An aspartate stands out at one end of this site, a negative charge on a helix that also carries a phenylalanine about two turns back. A second helix and a short stretch of strand lie nearby. The target is a putative pre-16S rRNA nuclease from Limosilactobacillus reuteri, possibly just one domain of it, and the binder is a 126-residue nanobody.

Target sequence: MRLMGLDVGSKTVGISVSDPLGWTAQAVEIIPIDEENEIFGIDRVAELVKKEQVAGFVIGLPKNMNNTEGPRVEASQHYGKLLQQRFPDIPIDFQDERLTTVEAHRMLVEEADISRAKQKKVIDEVAATFILQSYLDRHGRLVNKLK

Starting nanobody: QVQLVESGGGLVQPGGSLRLSCAASGSIARINMRGWYRQAPGKQRELVAHIFSSGSTIYADSVKGRFTISRDNAKNTVYLQMNSLKPEDTAVYYCNEYSLTFSPGGVLRATVSSSWGQGTQVTVSS

Predicted complex (target, then binder):
């Protein structure tokens, strides 16, 4: 059973998956989307769900650093509703990700010598992976909760 | 694999201070973030603070201004100075490391690995 982690942005959705036992997270893909024109990449997610045999979704909730819920939380919840409509039998959980994006960005800055364009490409990959890894560590192997 | 060993926990009165240490040994990844999580009885494990190899830091809101994380790269040790302790700080404190590796092949293959210490009890009680 694999979990899929999703970092929902306005221009991309970062995708990660767990190993079948739920120990580690690995980046899979950065899906380009267009939130303003309601192009969310759900068909591509469906292909990855089938390919990886995904049994649960973990969506990052980007609350403001002061613990309030801004418009990005609403966008992530909306994406969750789209996934629920397409995959009614796959459970969805949310992970507070206020610090994960900051952590991902800072981990990349410590490599200092990569170009800013290269940093941008990797930040989304790392953020999606970090969301899922944090979920796995905080909830243990929560396979029974998601079955 | 990195091994993490915590020390410095104990019993302290409200308003008191403790200093936790986390010594790292073994195979230490170049890109890493170390820090502390805590878990109170019946609650989920929560982030306290992280520190990067560069020295940059991140704190949970609940501890900002009271806790300070630092690192000594020569000793591969991370410290958590906890001041103005409150009963709600009572928990088992776990040291952790997240490390980042990239696959040499394939597109967009980053792996985040995690390692955890055994935990050290902090009790804040009058």
């Amino acid at each position: 059973m694999r979990l899929m982690g999703l970092d929902v942005g306005s221009k991309t959705v970062g995708i990660s998956v767990s190993d079948p036992l739920g120990w580690t997270a690995q980046a899979v893909e950065i899906i380009p989307i267009d939130e303003e024109n309601e192009i969310f990449g759900i068909d591509r997610v469906a292909e990855l769900v089938k390919k990886e045999q995904v049994a649960g979704f973990v969506i990052g909730l980007p609350k403001n650093m002061n613990n309030t819920e801004g418009p990005r939380v609403e966008a992530s919840q909306h994406y969750g509703k789209l996934l629920q409509q397409r995959f009614p039998d796959i459970p969805i959980d949310f992970q507070d990700e206020r610090l994960t994006t900051v952590e991902a960005h800072r981990m990349l800055v410590e490599e200092a010598d990569i170009s800013r364009a290269k940093q941008k490409k990797v930040i989304d990959e790392v953020a999606a992976t970090f969301i899922l890894q944090s979920y796995l560590d905080r909830h243990g192997r929560l396979v029974n909760k998601l079955k | 694999q990195v091994q993490l060993v915590e020390s410095g926990g104990g019993l302290v009165q409200p308003g008191g201070s403790l200093r936790l240490s986390c010594a790292a040994s073994g195979s230490i990844a170049r890109i890493n973030m170390r820090g502390w999580y805590r878990q109170a009885p019946g609650k989920q494990r929560e982030l306290v603070a992280h520190i990067f190899s560069s020295g940059s830091t991140i704190y949970a809101d609940s501890v900002k201004g009271r806790f300070t994380i630092s690192r000594d790269n020569a000793k591969n040790t991370v410290y958590l100075q906890m001041n103005s302790l409150k009963p709600e700080d009572t928990a088992v404190y776990y040291c952790n490391e997240y490390s980042l590796t990239f696959s040499p092949g394939g597109v967009l293959r980053a792996t985040v690995s995690s390692s955890w210490g055994q935990g050290t009890q902090v009790t804040v009680s009058s």

Every structure here is modelled, and every verdict on binding is a prediction drawn from the modelled interface, with nothing measured. Numbering is sequential along each chain rather than by an antibody scheme. Mutations are always in the binder, and each round is compared with the running best, initially the starting nanobody.

## Round 1: Positions 32 and 114

N32->P in CDR1 and S114->I in CDR3 are together predicted to be very harmful. Before, the binder's N32 only grazes target M107, while its S114 hydrogen-bonds to the aspartate, target D137. Isoleucine cannot make that bond, and proline restricts the backbone. Either could matter, but the mutant has no reliable placement to inspect.

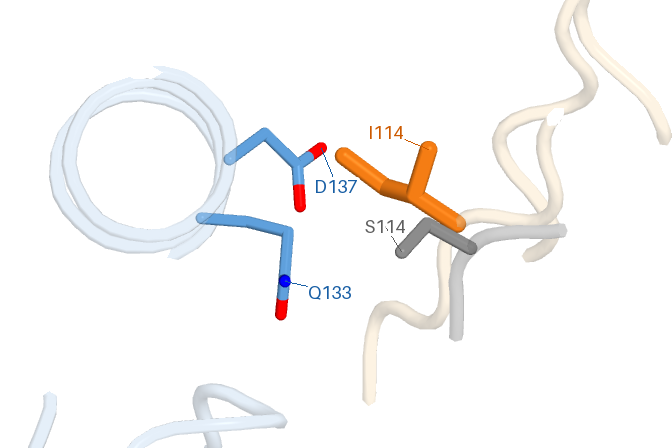
S114->I near target Q133 and D137, with the old side chain gray, the new one orange and target residues blue. These views use one predicted model apiece and draw its polar contacts as dashes; the description keeps to bonds found in a majority of the models.

## Round 2: Positions 31, 98 and 110

The combination of I31->F, Y98->K and A110->V is predicted to improve binding. In CDR1, residue 31 moves from target E111 to M107, a good partner for an aromatic ring. In CDR3, K98 replaces tyrosine's hydrogen bond to target D137 with a salt bridge. V110 keeps its backbone pairing with target A27 and adds hydrophobic contact with target V126. No single mutation can take the credit, and all three enter the running best.

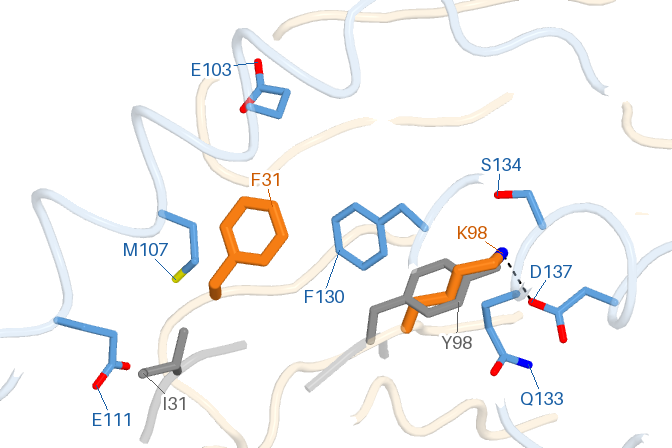
Y98->K and I31->F, with target residues including M107, E111, F130 and D137.

## Round 3: Positions 29 and 58

A29->S with I58->N is predicted to be harmless, though it gains nothing. Residue 29 in CDR1 makes no lasting target contact either way. In CDR2, I58 rests against target L99, whereas asparagine merely brushes target R98. Binder backbone bonds to target A25 and A27 also disappear, without apparent cost. The running best stands.

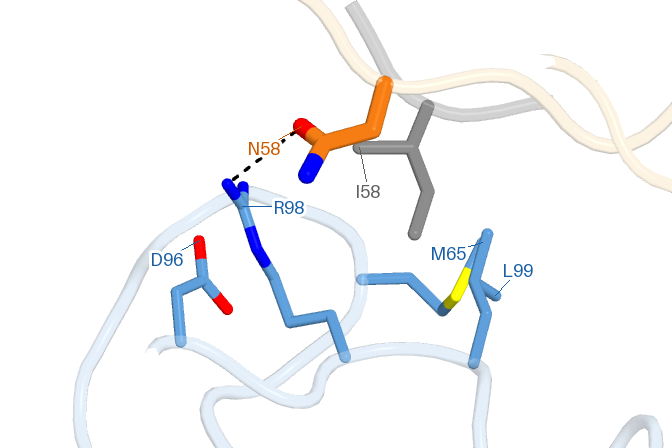
I58->N beside target M65, D96, R98 and L99.

## Round 4: Position 29

On its own, A29->S is predicted to leave binding about the same. Neither side chain engages the target, which probably explains the indifference. The binder's S54 loses a hydrogen bond to target R106, suggesting that this bond is dispensable. The mutation is not kept.

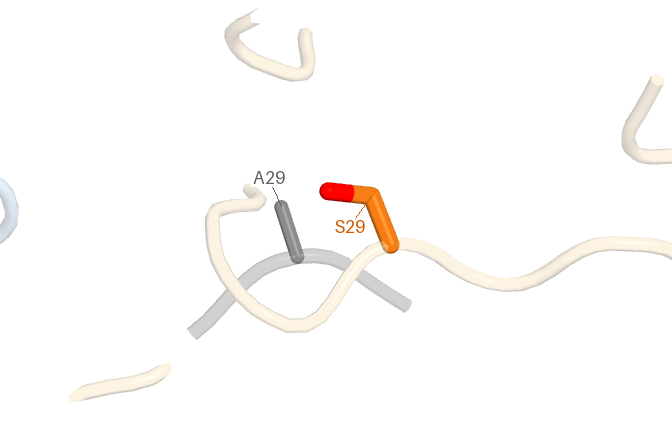
A29->S, with no target residue close enough to be drawn.

## Round 5: Positions 52, 98 and 114

F52->Y, K98->S and S114->Y are predicted to impair binding severely. In the running best, F52 in CDR2 lies against target L99 and E103, while K98 and S114 both bond to target D137. Serine removes the positive charge, and tyrosine at 114 adds considerable bulk. Disruption around the aspartate is plausible, but the complex is too uncertain to confirm it.

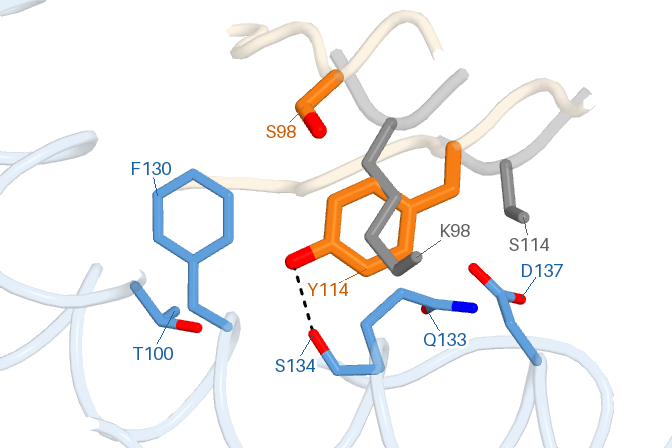
S114->Y and K98->S near target F130, Q133, S134 and D137.

## Round 6: Positions 58 and 108

Pairing I58->N with L108->V is predicted to make little difference. Asparagine again gives up the contact with target L99, so that contact seems to matter little. The binder's L108 in CDR3 only skims target E125, and valine is similarly marginal beside target V122 and E125. Neither mutation is carried forward.

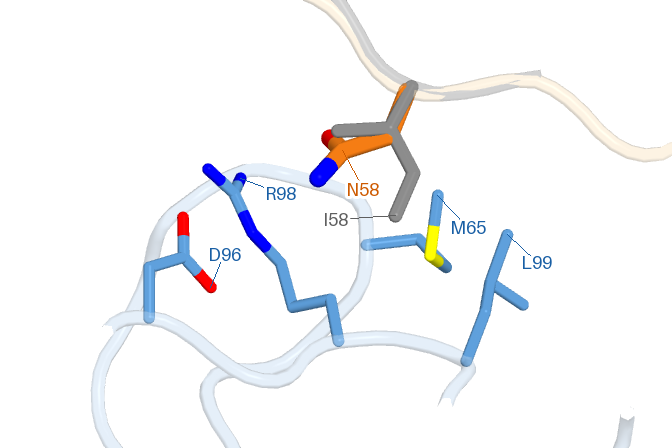
I58->N among target M65, D96, R98 and L99.

## Round 7: Positions 31, 53 and 111

Together, F31->Y, S53->V and T111->E are predicted to be harmful. The binder's F31 leans on target M107, where an added hydroxyl may fit poorly. Its S53 in CDR2 and T111 in CDR3 make only glancing contacts, with target E110 and with target A25 and Q26 respectively. No dependable pose emerges, so the cause stays open.

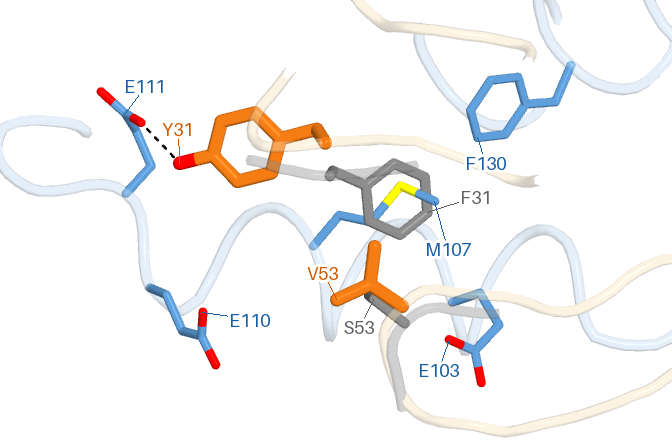
F31->Y and S53->V, with target E103, M107, E110, E111 and F130.

## Round 8: Positions 100 and 104

L100->F and P104->G, both in CDR3, are predicted to improve binding greatly. F100 meets the same target residues as leucine did, M107, V126 and F130, but its larger ring may fill this hydrophobic patch better. Residue 104 stays clear of the target, although glycine could let the loop settle differently: the backbones of binder L108 and V110 now hydrogen-bond to target K121 and E125, respectively. The two effects cannot be separated, and both mutations join the running best.

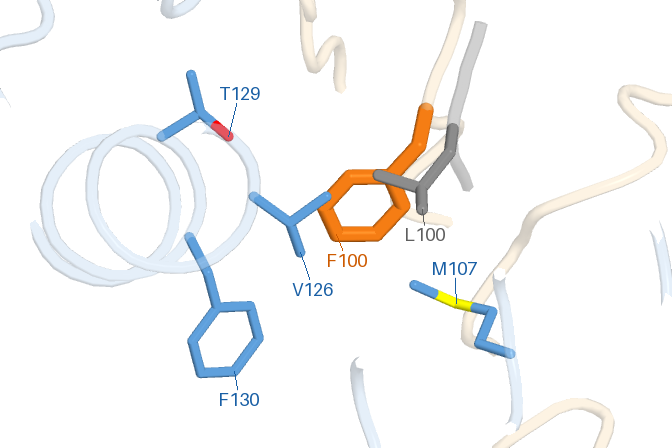
L100->F against target M107, V126, T129 and F130.

## Round 9: Positions 54, 109 and 113

For S54->K, R109->M and S113->T, the prediction is a large loss in binding. S54 in CDR2 contacts target E103 and R106, whereas lysine reaches to the backbone of target E110. In CDR3, methionine cannot reproduce R109's hydrogen bonds to target Q26 and the A27 backbone, while T113 keeps serine's contact with target T24. The whole binder shifts, pulling its F31 and M33 off target M107 and F130. Lost hydrophobic contact may therefore contribute too.

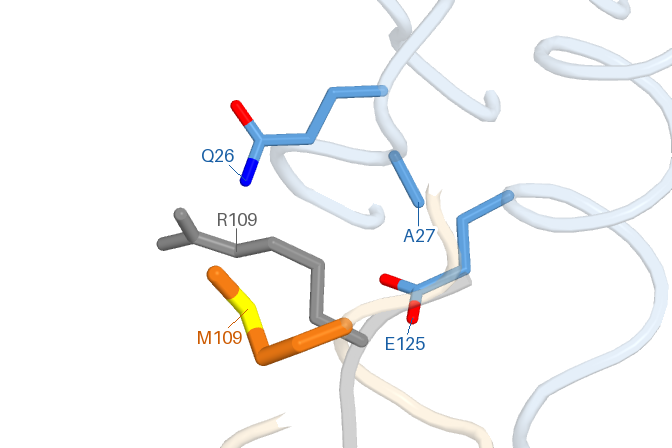
R109->M beside target Q26, A27 and E125.

## Round 10: Position 110

V110->G alone is predicted to be very harmful. Valine lies against target E125 and V126 while its backbone hydrogen-bonds to target A27 and E125. Glycine loses those bonds and hardly reaches the helix. A side chain here probably both fills space and holds the backbone in an extended shape suited to pairing with the target's strand.

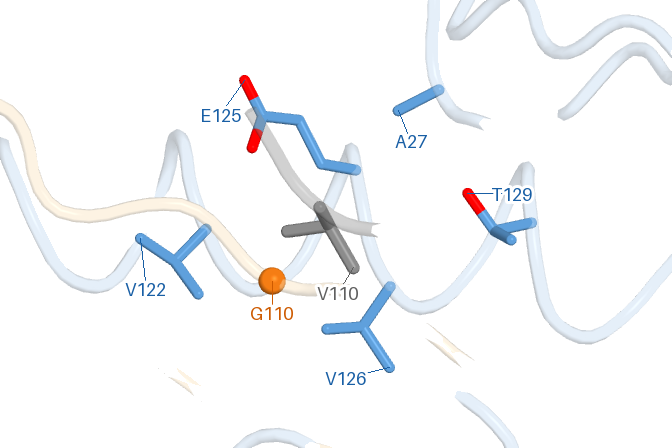
V110->G near target A27, V122, E125, V126 and T129.

## Round 11: Position 33

M33->V in CDR1 is predicted to be helpful. Both side chains touch target F130, but with valine present the binder's H50 reaches that ring as well. The shorter, less flexible side chain may allow a closer fit around the phenylalanine. Valine becomes part of the running best.

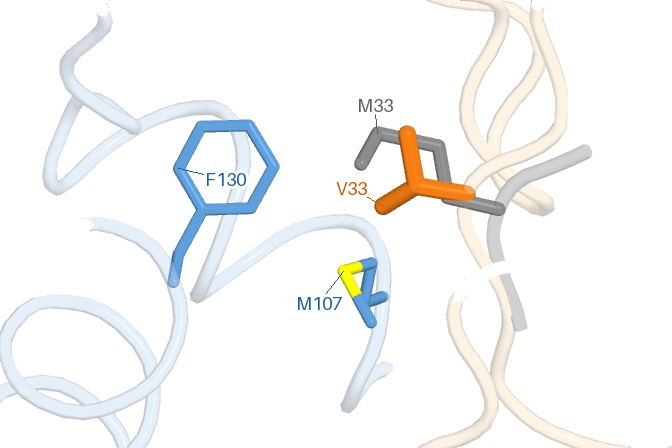
M33->V next to target M107 and F130.

## Round 12: Position 100

With F100->E, predicted binding is badly impaired. The binder's phenylalanine sits among target M107, V126 and F130, none of which can compensate a buried negative charge. The mutant cannot be placed with confidence. Since leucine and phenylalanine both occupy this patch, the likely requirement is a sizeable hydrophobic side chain.

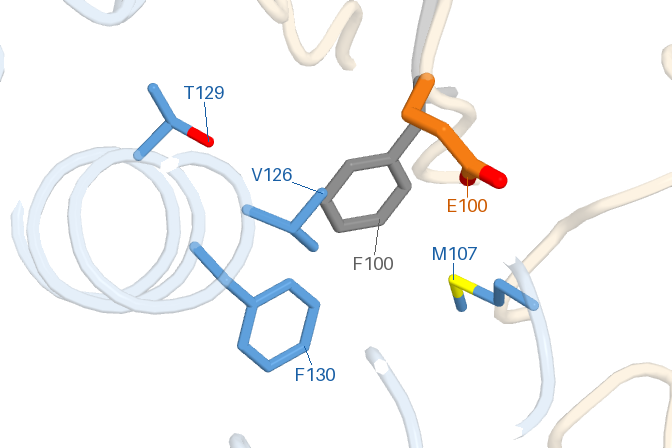
F100->E with target M107, V126, T129 and F130.

## Round 13: Positions 108, 110 and 114

L108->I, V110->A and S114->G are predicted to do substantial harm. Binder residue 108 trades its backbone bond to target K121 for contact with target K118 and V122. A110 retains valine's contacts, though with less hydrophobic surface. Glycine at 114 gives up serine's hydrogen bonds to target Q133 and D137. The lost bonds are reasonable suspects, but no mutation is isolated.

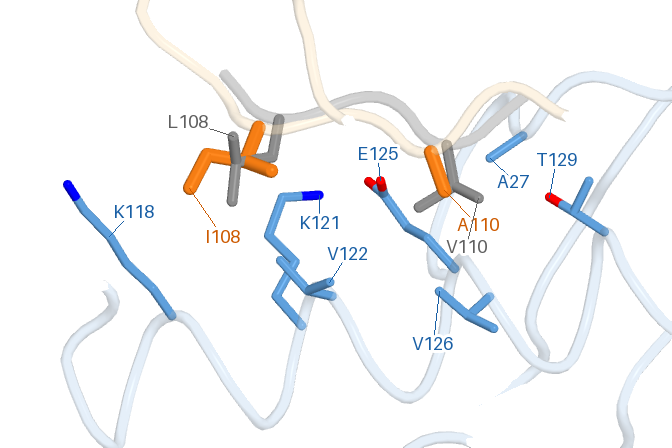
V110->A and L108->I, with target residues including A27, K118, K121 and V126.

## Round 14: Positions 53, 56 and 96

The set S53->G, S56->P and N96->E is predicted to impair binding. In CDR2, glycine loses a faint contact with target M107, and proline settles against target E103. At the base of CDR3, N96 hydrogen-bonds to target D137, whereas glutamate brings a second negative charge close to it. Repulsion is the most natural inference, although the CDR2 changes may contribute.

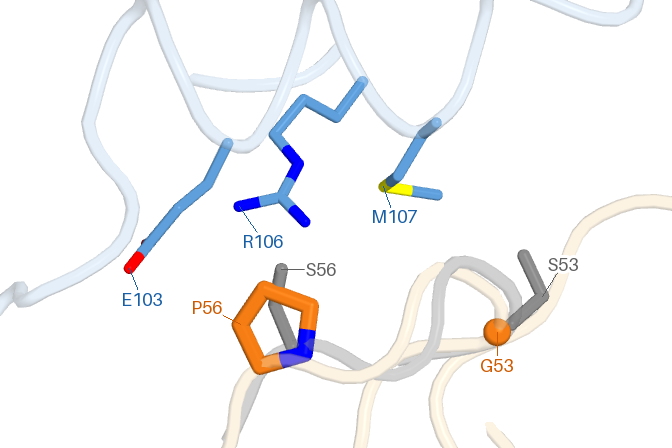
S56->P and S53->G near target E103, R106 and M107.

## Round 15: Positions 108, 110 and 114

Combining L108->E, V110->L and S114->N is predicted to be strongly harmful. The binder's E108 gains a salt bridge with target K118 but loses the backbone bond to target K121. L110 still touches target E125 and V126, yet its backbone bonds vanish, as does the one between binder V112 and target A25. N114 keeps a hydrogen bond to target D137 but not to Q133. The new salt bridge apparently cannot offset a loosened CDR3.

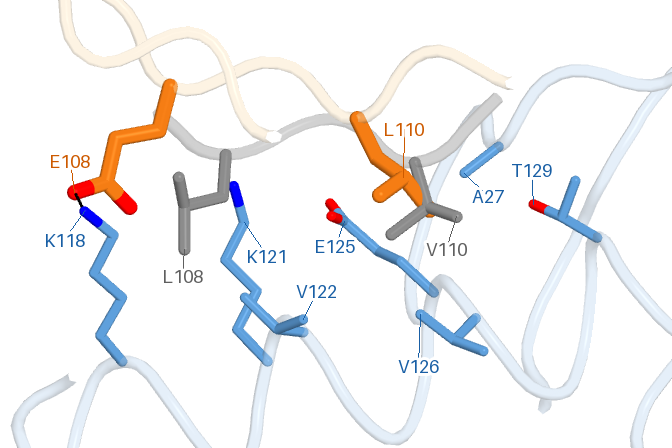
V110->L and L108->E, with target residues including A27, K118, K121 and E125.

## Round 16: Position 50

H50->Y in CDR2 is predicted to be harmless. Tyrosine preserves histidine's contact with target F130 and adds a hydrogen bond to target S134. That bond brings no clear gain, perhaps because it only replaces bonds to water. The running best keeps histidine.

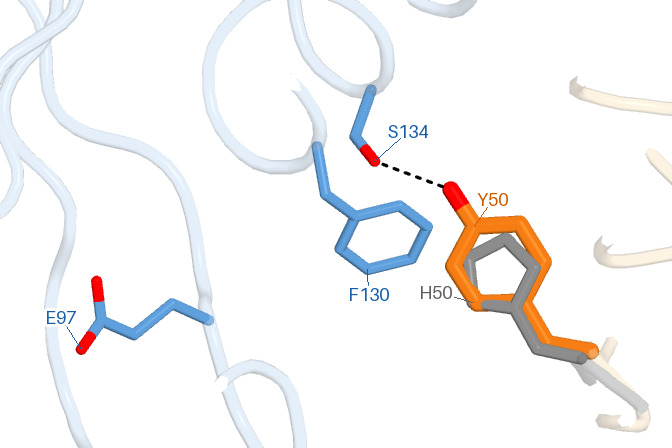
H50->Y beside target E97, F130 and S134.

## Round 17: Positions 105 and 109

Predicted binding hardly changes with G105->S and R109->K in CDR3. Residue 105 just brushes target K118 in either form. R109 contacts target Q26 and hydrogen-bonds to the backbone of target A27, while lysine bonds to the backbone of target V28 instead, despite lying near the like-charged target K121. Either basic side chain seems able to serve this strand. Neither mutation is kept.

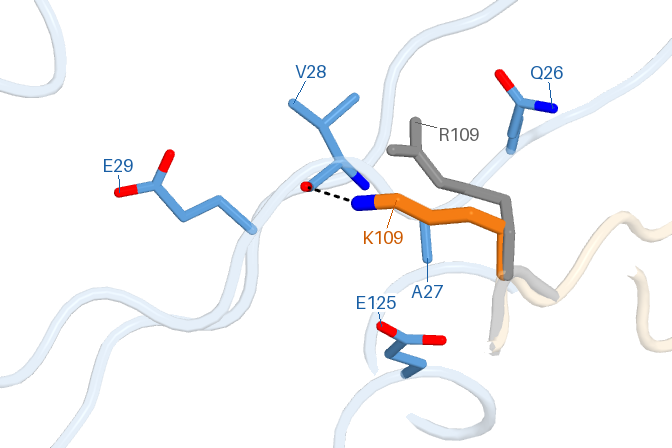
G105's partner mutation, R109->K, near target Q26, A27, V28, E29 and E125.

## What the target asks of a binder

The overall best is the design from round 11, carrying I31->F, M33->V, Y98->K, L100->F, P104->G and A110->V. It is predicted to bind far better than the start, with a confidently modelled interface.

Final nanobody: QVQLVESGGGLVQPGGSLRLSCAASGSIARFNVRGWYRQAPGKQRELVAHIFSSGSTIYADSVKGRFTISRDNAKNTVYLQMNSLKPEDTAVYYCNEKSFTFSGGGVLRVTVSSSWGQGTQVTVSS

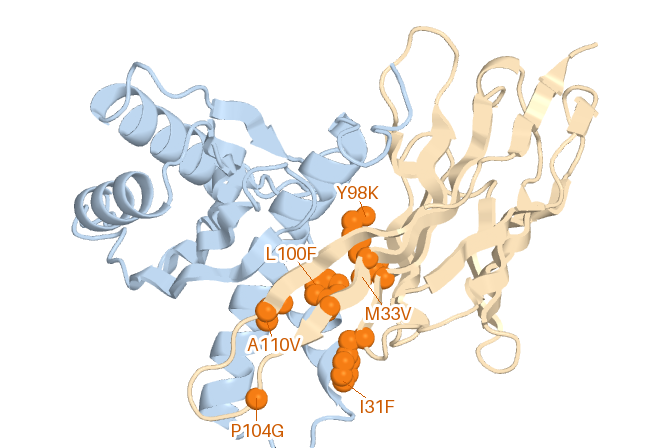
The final complex, with the target pale blue, the binder pale orange and side chains that differ from the start as orange spheres.

The predictions favor hydrophobic coverage of target M107, V126 and F130. That means a large nonpolar residue at binder position 100 and compact valine at 33, with rings at 31, 50, 52 and 102 around them in the best design.

Around target D137, they favor positive or hydrogen-bonding partners: binder K98, N96 and the small S114. Every design that replaces S114 is predicted to fare much worse, though always alongside other mutations.

Along the target strand from A25 to A27, they favor backbone pairing with CDR3, with valine at binder position 110 also resting on target V126, and arginine or lysine at 109. Binder positions 29, 58 and 105 tolerate the changes tried.

The clearest things to avoid are a negative charge at binder position 100 and glycine at 110. Less certainly, the predictions also disfavor an acidic residue facing target D137.